Biochemist: A tyrosine on the target, a Holliday junction resolvase from Lactobacillales, lies against the first helix of this 67-residue minibinder. What surrounds it?

The target sequence: MKITLDIKPKPQSRPRFTRQGRAYEETDMTKWKEYVAYLLRSERLEKIESGPVYIGISFFIWPPLAISKLKTKNPVPNEILETYYVDKRPDLDNYVKAIQDACNEILFKDDGQIAASSSEKLYSLNPRIEIELYKLPKFKQKQAKLSN

The starting binder: QSASEEEKRRARKNLQEALDRLFRLAEEFDELEESGEASDEELEEIEDQIYKAYNNLMKAYAALKAV

This is the structural model for those sequences.
């Protein structure tokens, strides 16, 4: 299945600490994950309760201000912006951590079910997260073996 | 035809190089502007290069769509 979340990608924040040294999550991070959960539940998706899953995630990140604020007759076409990989911080794995945490118990029962994944971050004038999710067969299949 | 595929490959490469150039200039401009240490003249020079890179990008984009 393919899901588009109309939300600005947010990287997992570092934990905050109480005076007693207990770790807790920043309010903005928690609210972001709650909004993702709201969006996912509104999609009325079938939860994958068991078995291995594939998850593919594309993060669409706002471009540099000098690009987004260009005063030209025609803006840079978004379709070509979305072909350009982000090679700047925040790190991709922090984006993945935040969204996978938000998807847990909604798209799948346990993130341990993720047996294969891919992720990318691209520029866009339409910030969003695109998720591709499907159940994998129990056994990896070789293309040449299946052809025979 | 093989020539047609070569034309598409070159057009795509030209587009990618133009896009990369635009992004590097934009990043440099944003960094200098945020620092507050650049003169107005320095910022204007980079901004002029940004508009040239934008024009080159739009030409490369049009060329790719024509192939």
């Amino acid at each position: 299945m393919k899901i588009t979340l109309d939300i600005k990608p947010k990287p997992q924040s570092r934990p905050r600490f109480t005076r007693q040294g207990r770790a807790y999550e920043e309010t903005d991070m928690t609210k972001w994950k709650e909004y993702v959960a709201y969006l996912l539940r509104s999609e009325r998706l079938e939860k994958i309760e068991s078995g291995p899953v594939y998850i593919g995630i594309s993060f669409f990140i706002w471009p540099p201000l000098a690009i987004s604020k260009l005063k030209t007759k025609n803006p840079v076409p978004n379709e070509i912006l979305e072909t350009y990989y982000v090679d700047k911080r925040p790190d991709l794995d922090n984006y993945v951590k935040a969204i996978q945490d938000a998807c847990n118990e909604i798209l799948f029962k346990d993130d341990g079910q993720i047996a294969a994944s891919s992720s990318e971050k691209l520029y866009s004038l339409n910030p969003r997260i695109e998720i591709e999710l499907y159940k994998l067969p129990k056994f990896k299949q070789k293309q040449a073996k299946l052809s025979n | 035809q093989s020539a047609s595929e070569e034309e598409k490959r070159r057009a795509r490469k030209n587009l990618q190089e133009a896009l990369d150039r635009l992004f590097r200039l934009a990043e440099e401009f944003d960094e200098l502007e945020e620092s507050g240490e650049a003169s107005d003249e320095e910022l204007e020079e980079i901004e002029d290069q940004i508009y040239k890179a934008y024009n080159n990008l739009m030409k490369a984009y049009a060329a790719l769509k024509a192939v």

Structural biologist: That is Tyr84, which the binder's Leu19, Asp20 and Phe23 touch. Helix 1 also covers the target's Pro64 to Ile67, while helix 2 follows its Leu70 to Ile80. Residues we number 63 or higher are the target's, and lower ones the binder's. Every structure and binding effect here is a prediction, not a measurement.

Biochemist: True or false: L22I+F23Y+Y51K would boost predicted affinity.

Structural biologist: False; it stays about level. Tyr23 keeps most of phenylalanine's contacts and adds a hydrogen bond to the target's Leu81 backbone. However, Ile22 only grazes Ile67, and Lys51 gives up tyrosine's hold on Leu70, Lys71 and Thr72. Gains and losses may cancel, and the starting design stays.

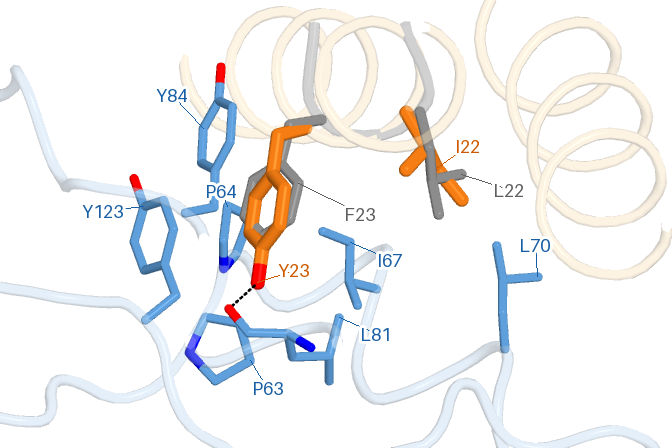
F23Y and L22I near Ile67, Leu81 and Tyr84, with old side chains gray, new ones orange and target residues blue. Dashes in these pictures mark polar contacts in a single prediction; only those that persist from model to model count as bonds in the text.

Biochemist: If you tried E27I, what would you anticipate for binding?

Structural biologist: A predicted improvement. Glu27 pairs with the target's Lys88 but sits near the like-charged Asp87. Isoleucine rests against Pro64 and Lys88, while the binder's Glu31 takes over the salt bridge. Trading repulsion for nonpolar contact probably helps, and this becomes the best design so far.

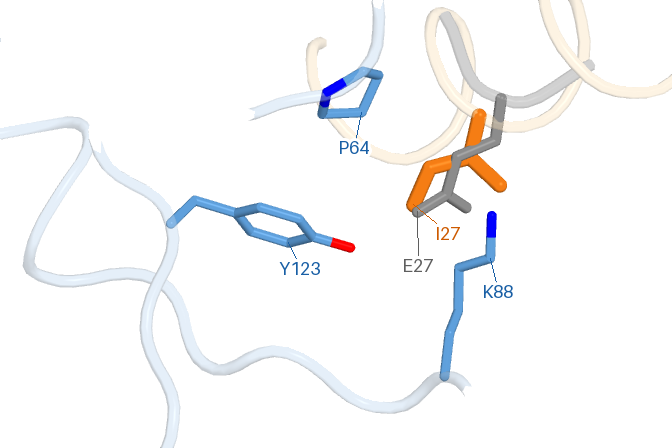
E27I beside Pro64, Lys88 and Tyr123.

Biochemist: Would A26F be a step backward?

Structural biologist: Yes, predicted binding worsens sharply, and no reliable complex emerges. Ala26, on helix 1, nestles against the target's Pro64 and Ile67, apparently leaving no room for a ring.

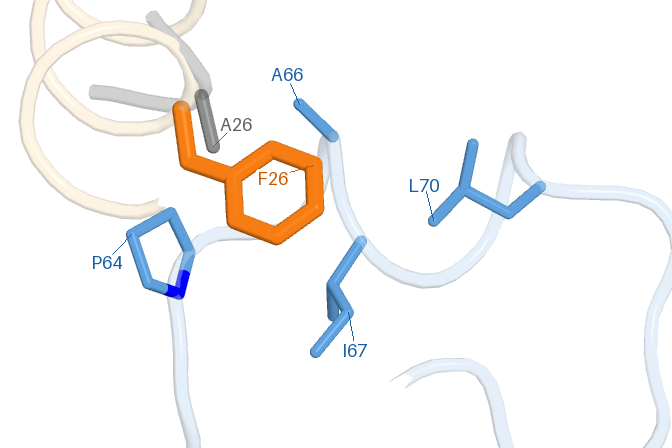
A26F near Pro64, Ala66 and Ile67.

Biochemist: Can you tell me whether D20Y+F23W+A26R damages the interface?

Structural biologist: Yes, binding is expected to suffer badly. The binder's placement becomes uncertain, so new contacts are unknown. Asp20's hydrogen bond to the target's Tyr84 is at stake, and crowding at 26 is plausible, but I cannot separate the mutations.

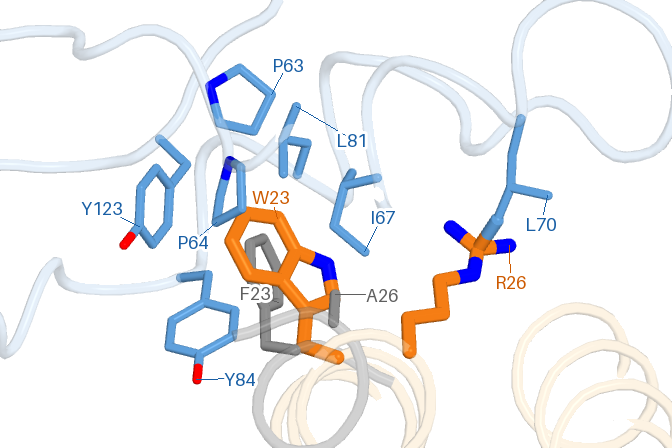
F23W and A26R near Pro64, Ile67 and Tyr84.

Biochemist: How does Y61Q alter recognition of the target?

Structural biologist: Predicted recognition is essentially unchanged. Glutamine, near the end of helix 2, keeps tyrosine's contacts with Pro77 and Ile80 but loses the hydrogen bond to Glu79, which seems dispensable. Tyr61 stays.

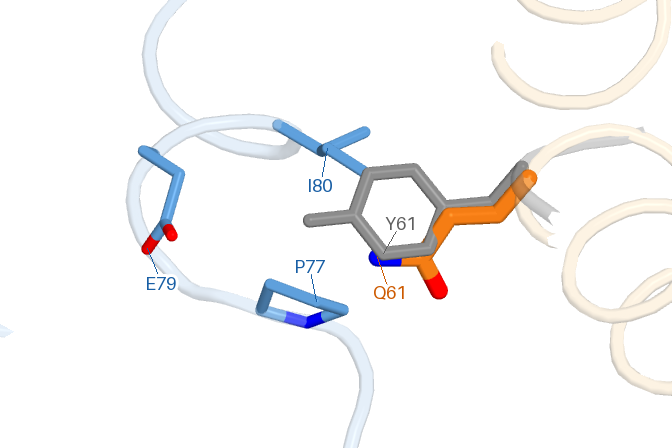
Y61Q beside Pro77, Glu79 and Ile80.

Biochemist: True or false: E6A+R24Q+Y54F would raise the computed affinity.

Structural biologist: False; it drops steeply. Glu6 has no lasting target contact, and Arg24 by now only brushes Tyr84. Phe54 still lies against the target's loop but lacks the hydroxyl that bonds to Asn74's backbone. I suspect that loss, although the Glu31–Lys88 salt bridge also disappears.

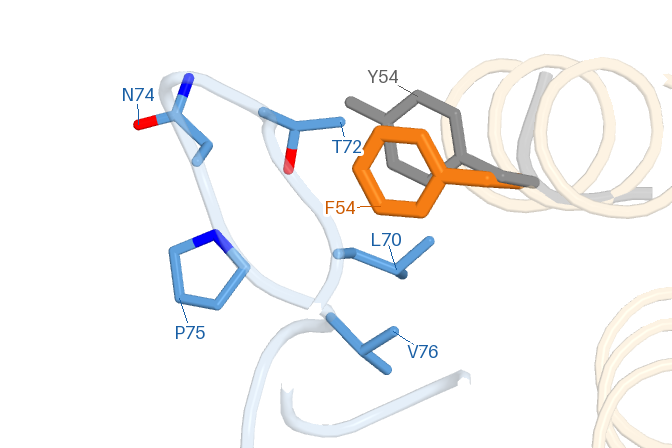
Y54F among Leu70, Thr72, Asn74 and Val76.

Biochemist: What would you anticipate from L22Y?

Structural biologist: Essentially no predicted change. Leucine touches the target's Ile67, and tyrosine reaches Leu70 and Val76 as well. There seems to be room here, but filling it earns nothing, so Leu22 remains.

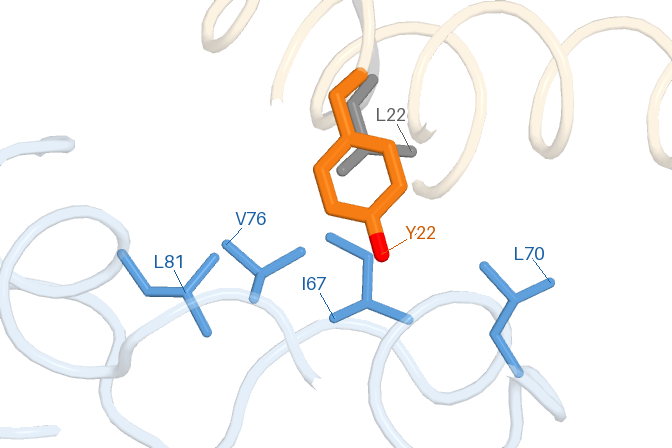
L22Y near Ile67, Leu70 and Val76.

Biochemist: Would F23V+E34A+E47S set the binder back?

Structural biologist: No, the prediction is more like standing still. Valine keeps the target's Tyr84 and Tyr123 but no longer reaches Pro64, Ile67 or Leu81. Positions 34 and 47 make no sustained target contact before or after. The variant is not kept.

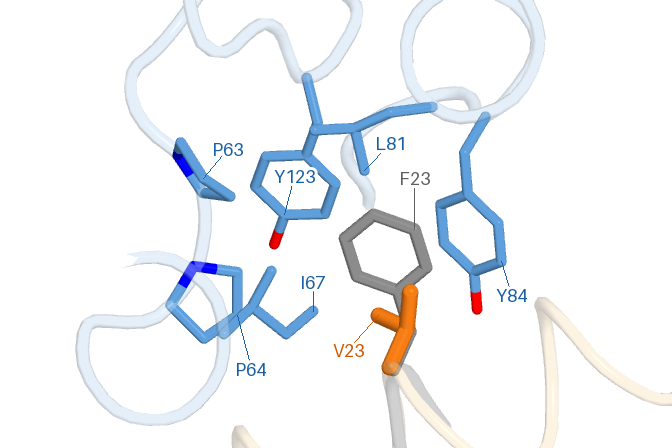
F23V near Ile67, Leu81, Tyr84 and Tyr123.

Biochemist: Does F23V alone damage the interface?

Structural biologist: No, modelled binding holds. Valine again touches just the target's tyrosines, so the ring's wider reach appears optional, which contacts alone would not suggest. With no gain, Phe23 stays.

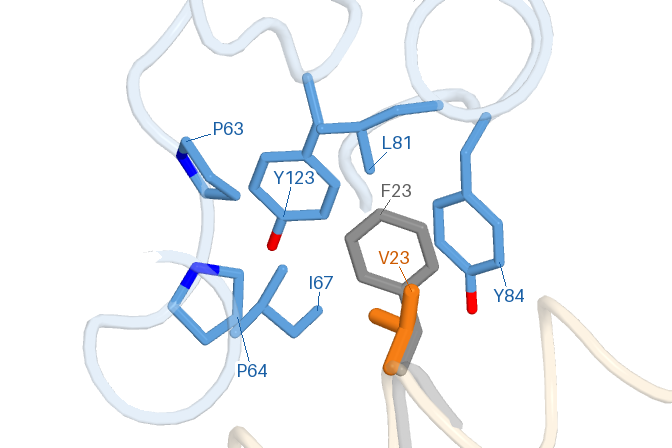
F23V with Pro64, Tyr84 and Tyr123.

Biochemist: How does L19D+F23W+Y51Q affect recognition?

Structural biologist: It is predicted to worsen greatly, with no dependable binding mode. Aspartate puts a charge where Leu19 meets the target's Tyr84, tryptophan may overfill position 23, and Tyr51's ring leaves Leu70 and Thr72. Any of these could contribute.

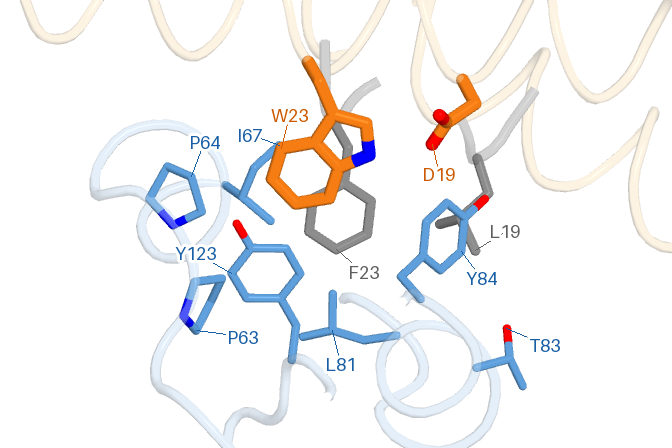
F23W and L19D near Leu81, Tyr84 and Tyr123.

Biochemist: True or false: F23W+A26L+E31D would strengthen predicted binding.

Structural biologist: False; it falls far, and the complex is unresolved. Larger side chains at 23 and 26 may compete for space around the target's Pro64 and Ile67, while the shorter Asp31 might miss Lys88. Their individual shares are unknown.

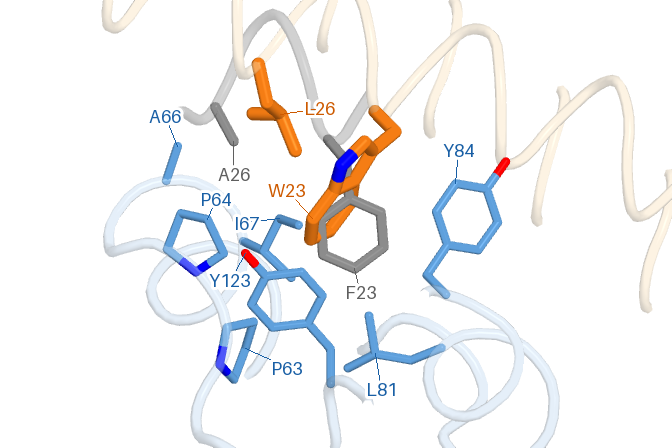
F23W and A26L around Pro64, Ile67 and Tyr84.

Biochemist: What would you expect of D20N+A26E+L57V?

Structural biologist: A large predicted decline, without a trustworthy structure. Asp20's contact with Tyr84 and Leu57's with Val76 and Ile80 could be affected. My main suspect is glutamate at 26, bringing bulk and charge to a snug, nonpolar part of the target.

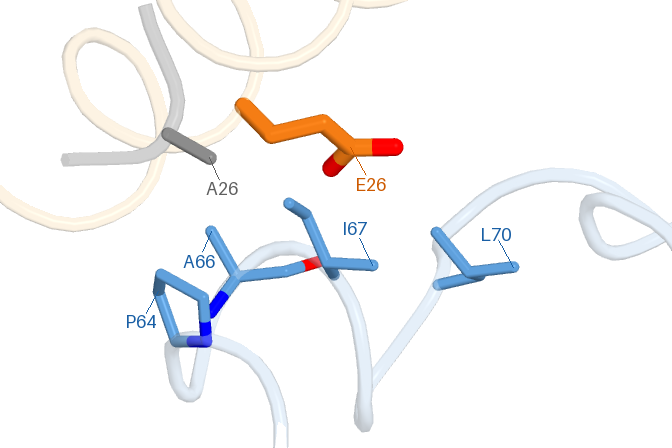
A26E near Pro64, Ala66 and Ile67.

Biochemist: Would Y51L+Y54N+L57V be a step backward?

Structural biologist: No, a predicted step forward. Tyr54 hydrogen-bonds to the target's Asn74 backbone, whereas Asn54 bonds to the backbones of both Asn74 and Val76. Leu51 only skims Leu70 to Thr72, and Val57 keeps Val76 but loses Ile80. Smaller side chains may let helix 2 settle against the loop, since Ile50 now meets Leu70 and Met58 meets Asn74. The mutations share the credit and join E27I in the best design so far.

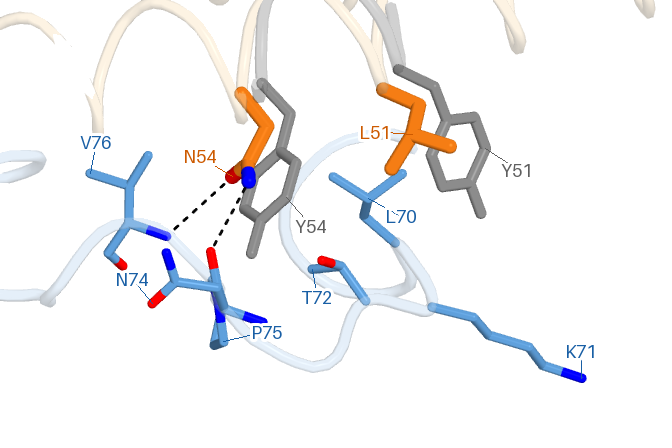
Y54N and Y51L along Leu70, Thr72, Asn74 and Val76.

Biochemist: Can you say whether L15F+F23M+D30N harms the interface?

Structural biologist: Yes, binding is expected to suffer. Phe15 gains firmer contact with the target's Ile80, but Met23 loses Pro64. Asp30 hydrogen-bonds to the backbone at Leu65 and Ala66, and Asn30 keeps only the Ala66 bond. Since valine at 23 loses Pro64 harmlessly, I lean toward D30N as the cause.

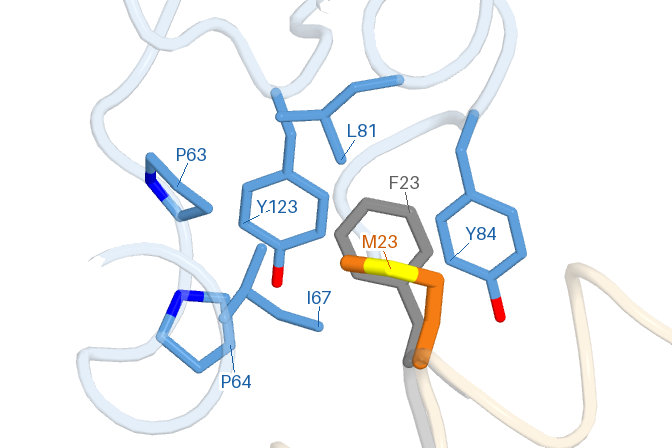
F23M near Pro64, Ile67, Leu81 and Tyr84.

Biochemist: How does L22E+R24S+F29Y change recognition?

Structural biologist: Predicted recognition becomes far worse, and the binder has no clear placement. Arg24 is marginal to the interface, while Phe29 rests on the target's Ala66. Glutamate at 22 would put a charge against Ile67, a plausible cause but not an isolated one.

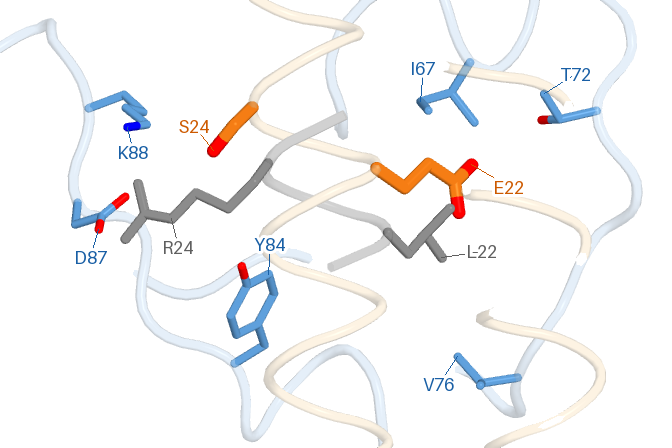
L22E and R24S near Ile67, Tyr84 and Asp87.

Biochemist: True or false: N54W would boost the modelled affinity.

Structural biologist: False; it goes down sharply. Tryptophan spreads over the target's Leu70, Thr72, Pro75 and Val76, but forfeits asparagine's backbone hydrogen bonds. As with phenylalanine here, nonpolar contact seems a poor substitute.

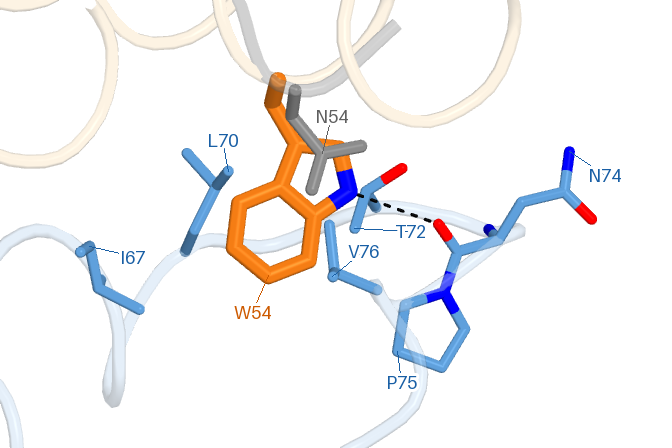
N54W among Leu70, Thr72, Pro75 and Val76.

Biochemist: And if you tried N54D?

Structural biologist: I would anticipate a decline in predicted binding. Aspartate keeps Leu70 and the bond to the target's Val76 backbone, but loses the one to Asn74. It has asparagine's shape but cannot donate a hydrogen bond, which probably explains the difference.

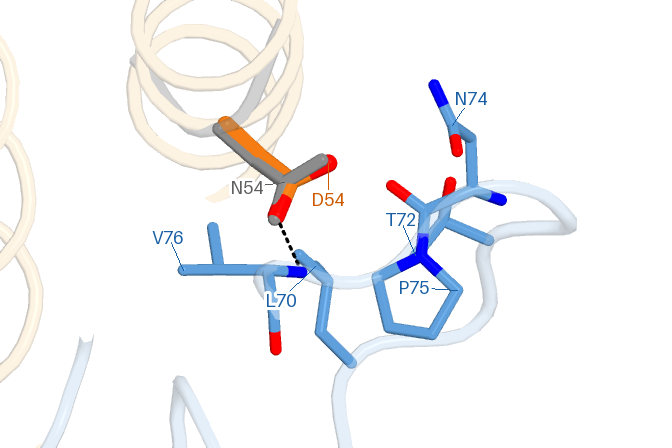
N54D beside Leu70, Asn74 and Val76.

Biochemist: Would A26Y+N54W+M58K be a setback?

Structural biologist: Yes, a severe one in the predictions, with no convincing complex. A ring at 26 and tryptophan at 54 are each costly alone, so the effect of replacing Met58, which touches the target's Asn74, Val76 and Pro77, is hidden.

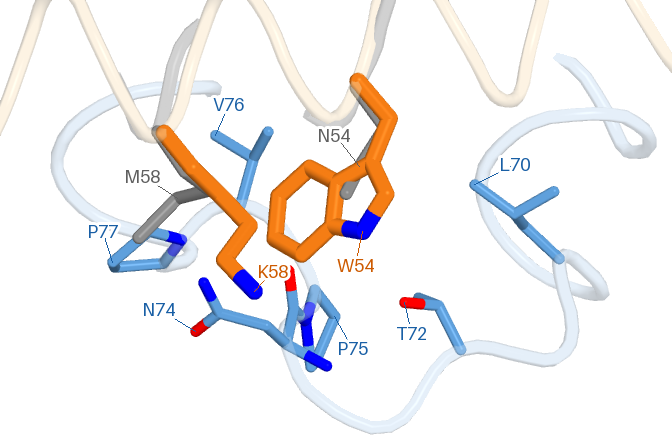
N54W and M58K near Asn74, Val76 and Pro77, with the variant laid onto the earlier design's pose.

Biochemist: Does F23P damage the interface?

Structural biologist: Yes, predicted binding suffers heavily, and no credible arrangement remains. Valine's tolerance argues against lost bulk around the target's Tyr84 as the cause. Proline lacks the backbone amide hydrogen that a helix needs, so it probably distorts helix 1.

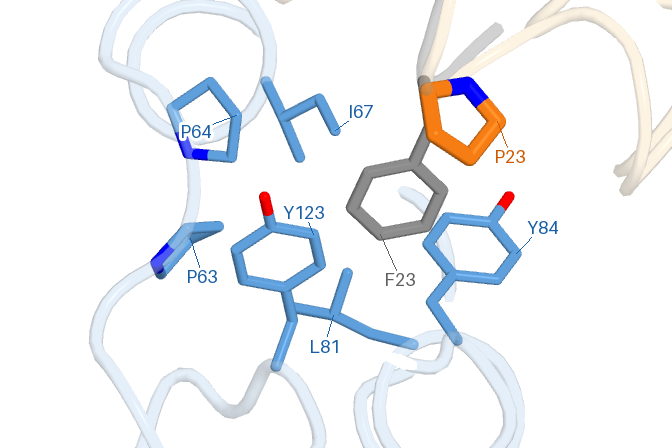
F23P near Ile67, Tyr84 and Tyr123.

Biochemist: Which design comes out best overall?

Structural biologist: The one carrying E27I+Y51L+Y54N+L57V. It is predicted to bind far better than the start, with a confidently modelled interface.

Its sequence: QSASEEEKRRARKNLQEALDRLFRLAIEFDELEESGEASDEELEEIEDQILKANNNVMKAYAALKAV

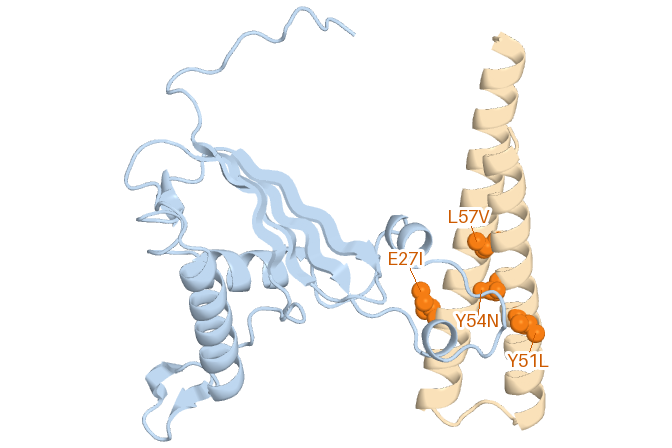
The whole final complex, with the target pale blue, the binder pale orange and side chains that differ from the start as orange spheres.

Biochemist: So what does this target want from a binder?

Structural biologist: The predictions favor nonpolar surfaces combined with hydrogen bonds to the target's backbone. On helix 1, that means alanine at 26 against Pro64 and Ile67, isoleucine at 27 beside Pro64 and Lys88, and probably aspartate at 30 for the Leu65 and Ala66 backbone. Leu19, Asp20 and a hydrophobic residue at 23, phenylalanine or valine, cover Tyr84. On helix 2, they favor asparagine at 54, bonding to Asn74 and Val76, with compact Leu51 and Val57 nearby and Ile50 and Met58 against the loop. Positions 22 and 61 allow some variety.

They disfavor bulk at 26, proline at 23, and side chains at 54 that lose the Asn74 bond. Tryptophan at 23 and acids at 19 or 22 also look risky, though those appear only alongside other mutations.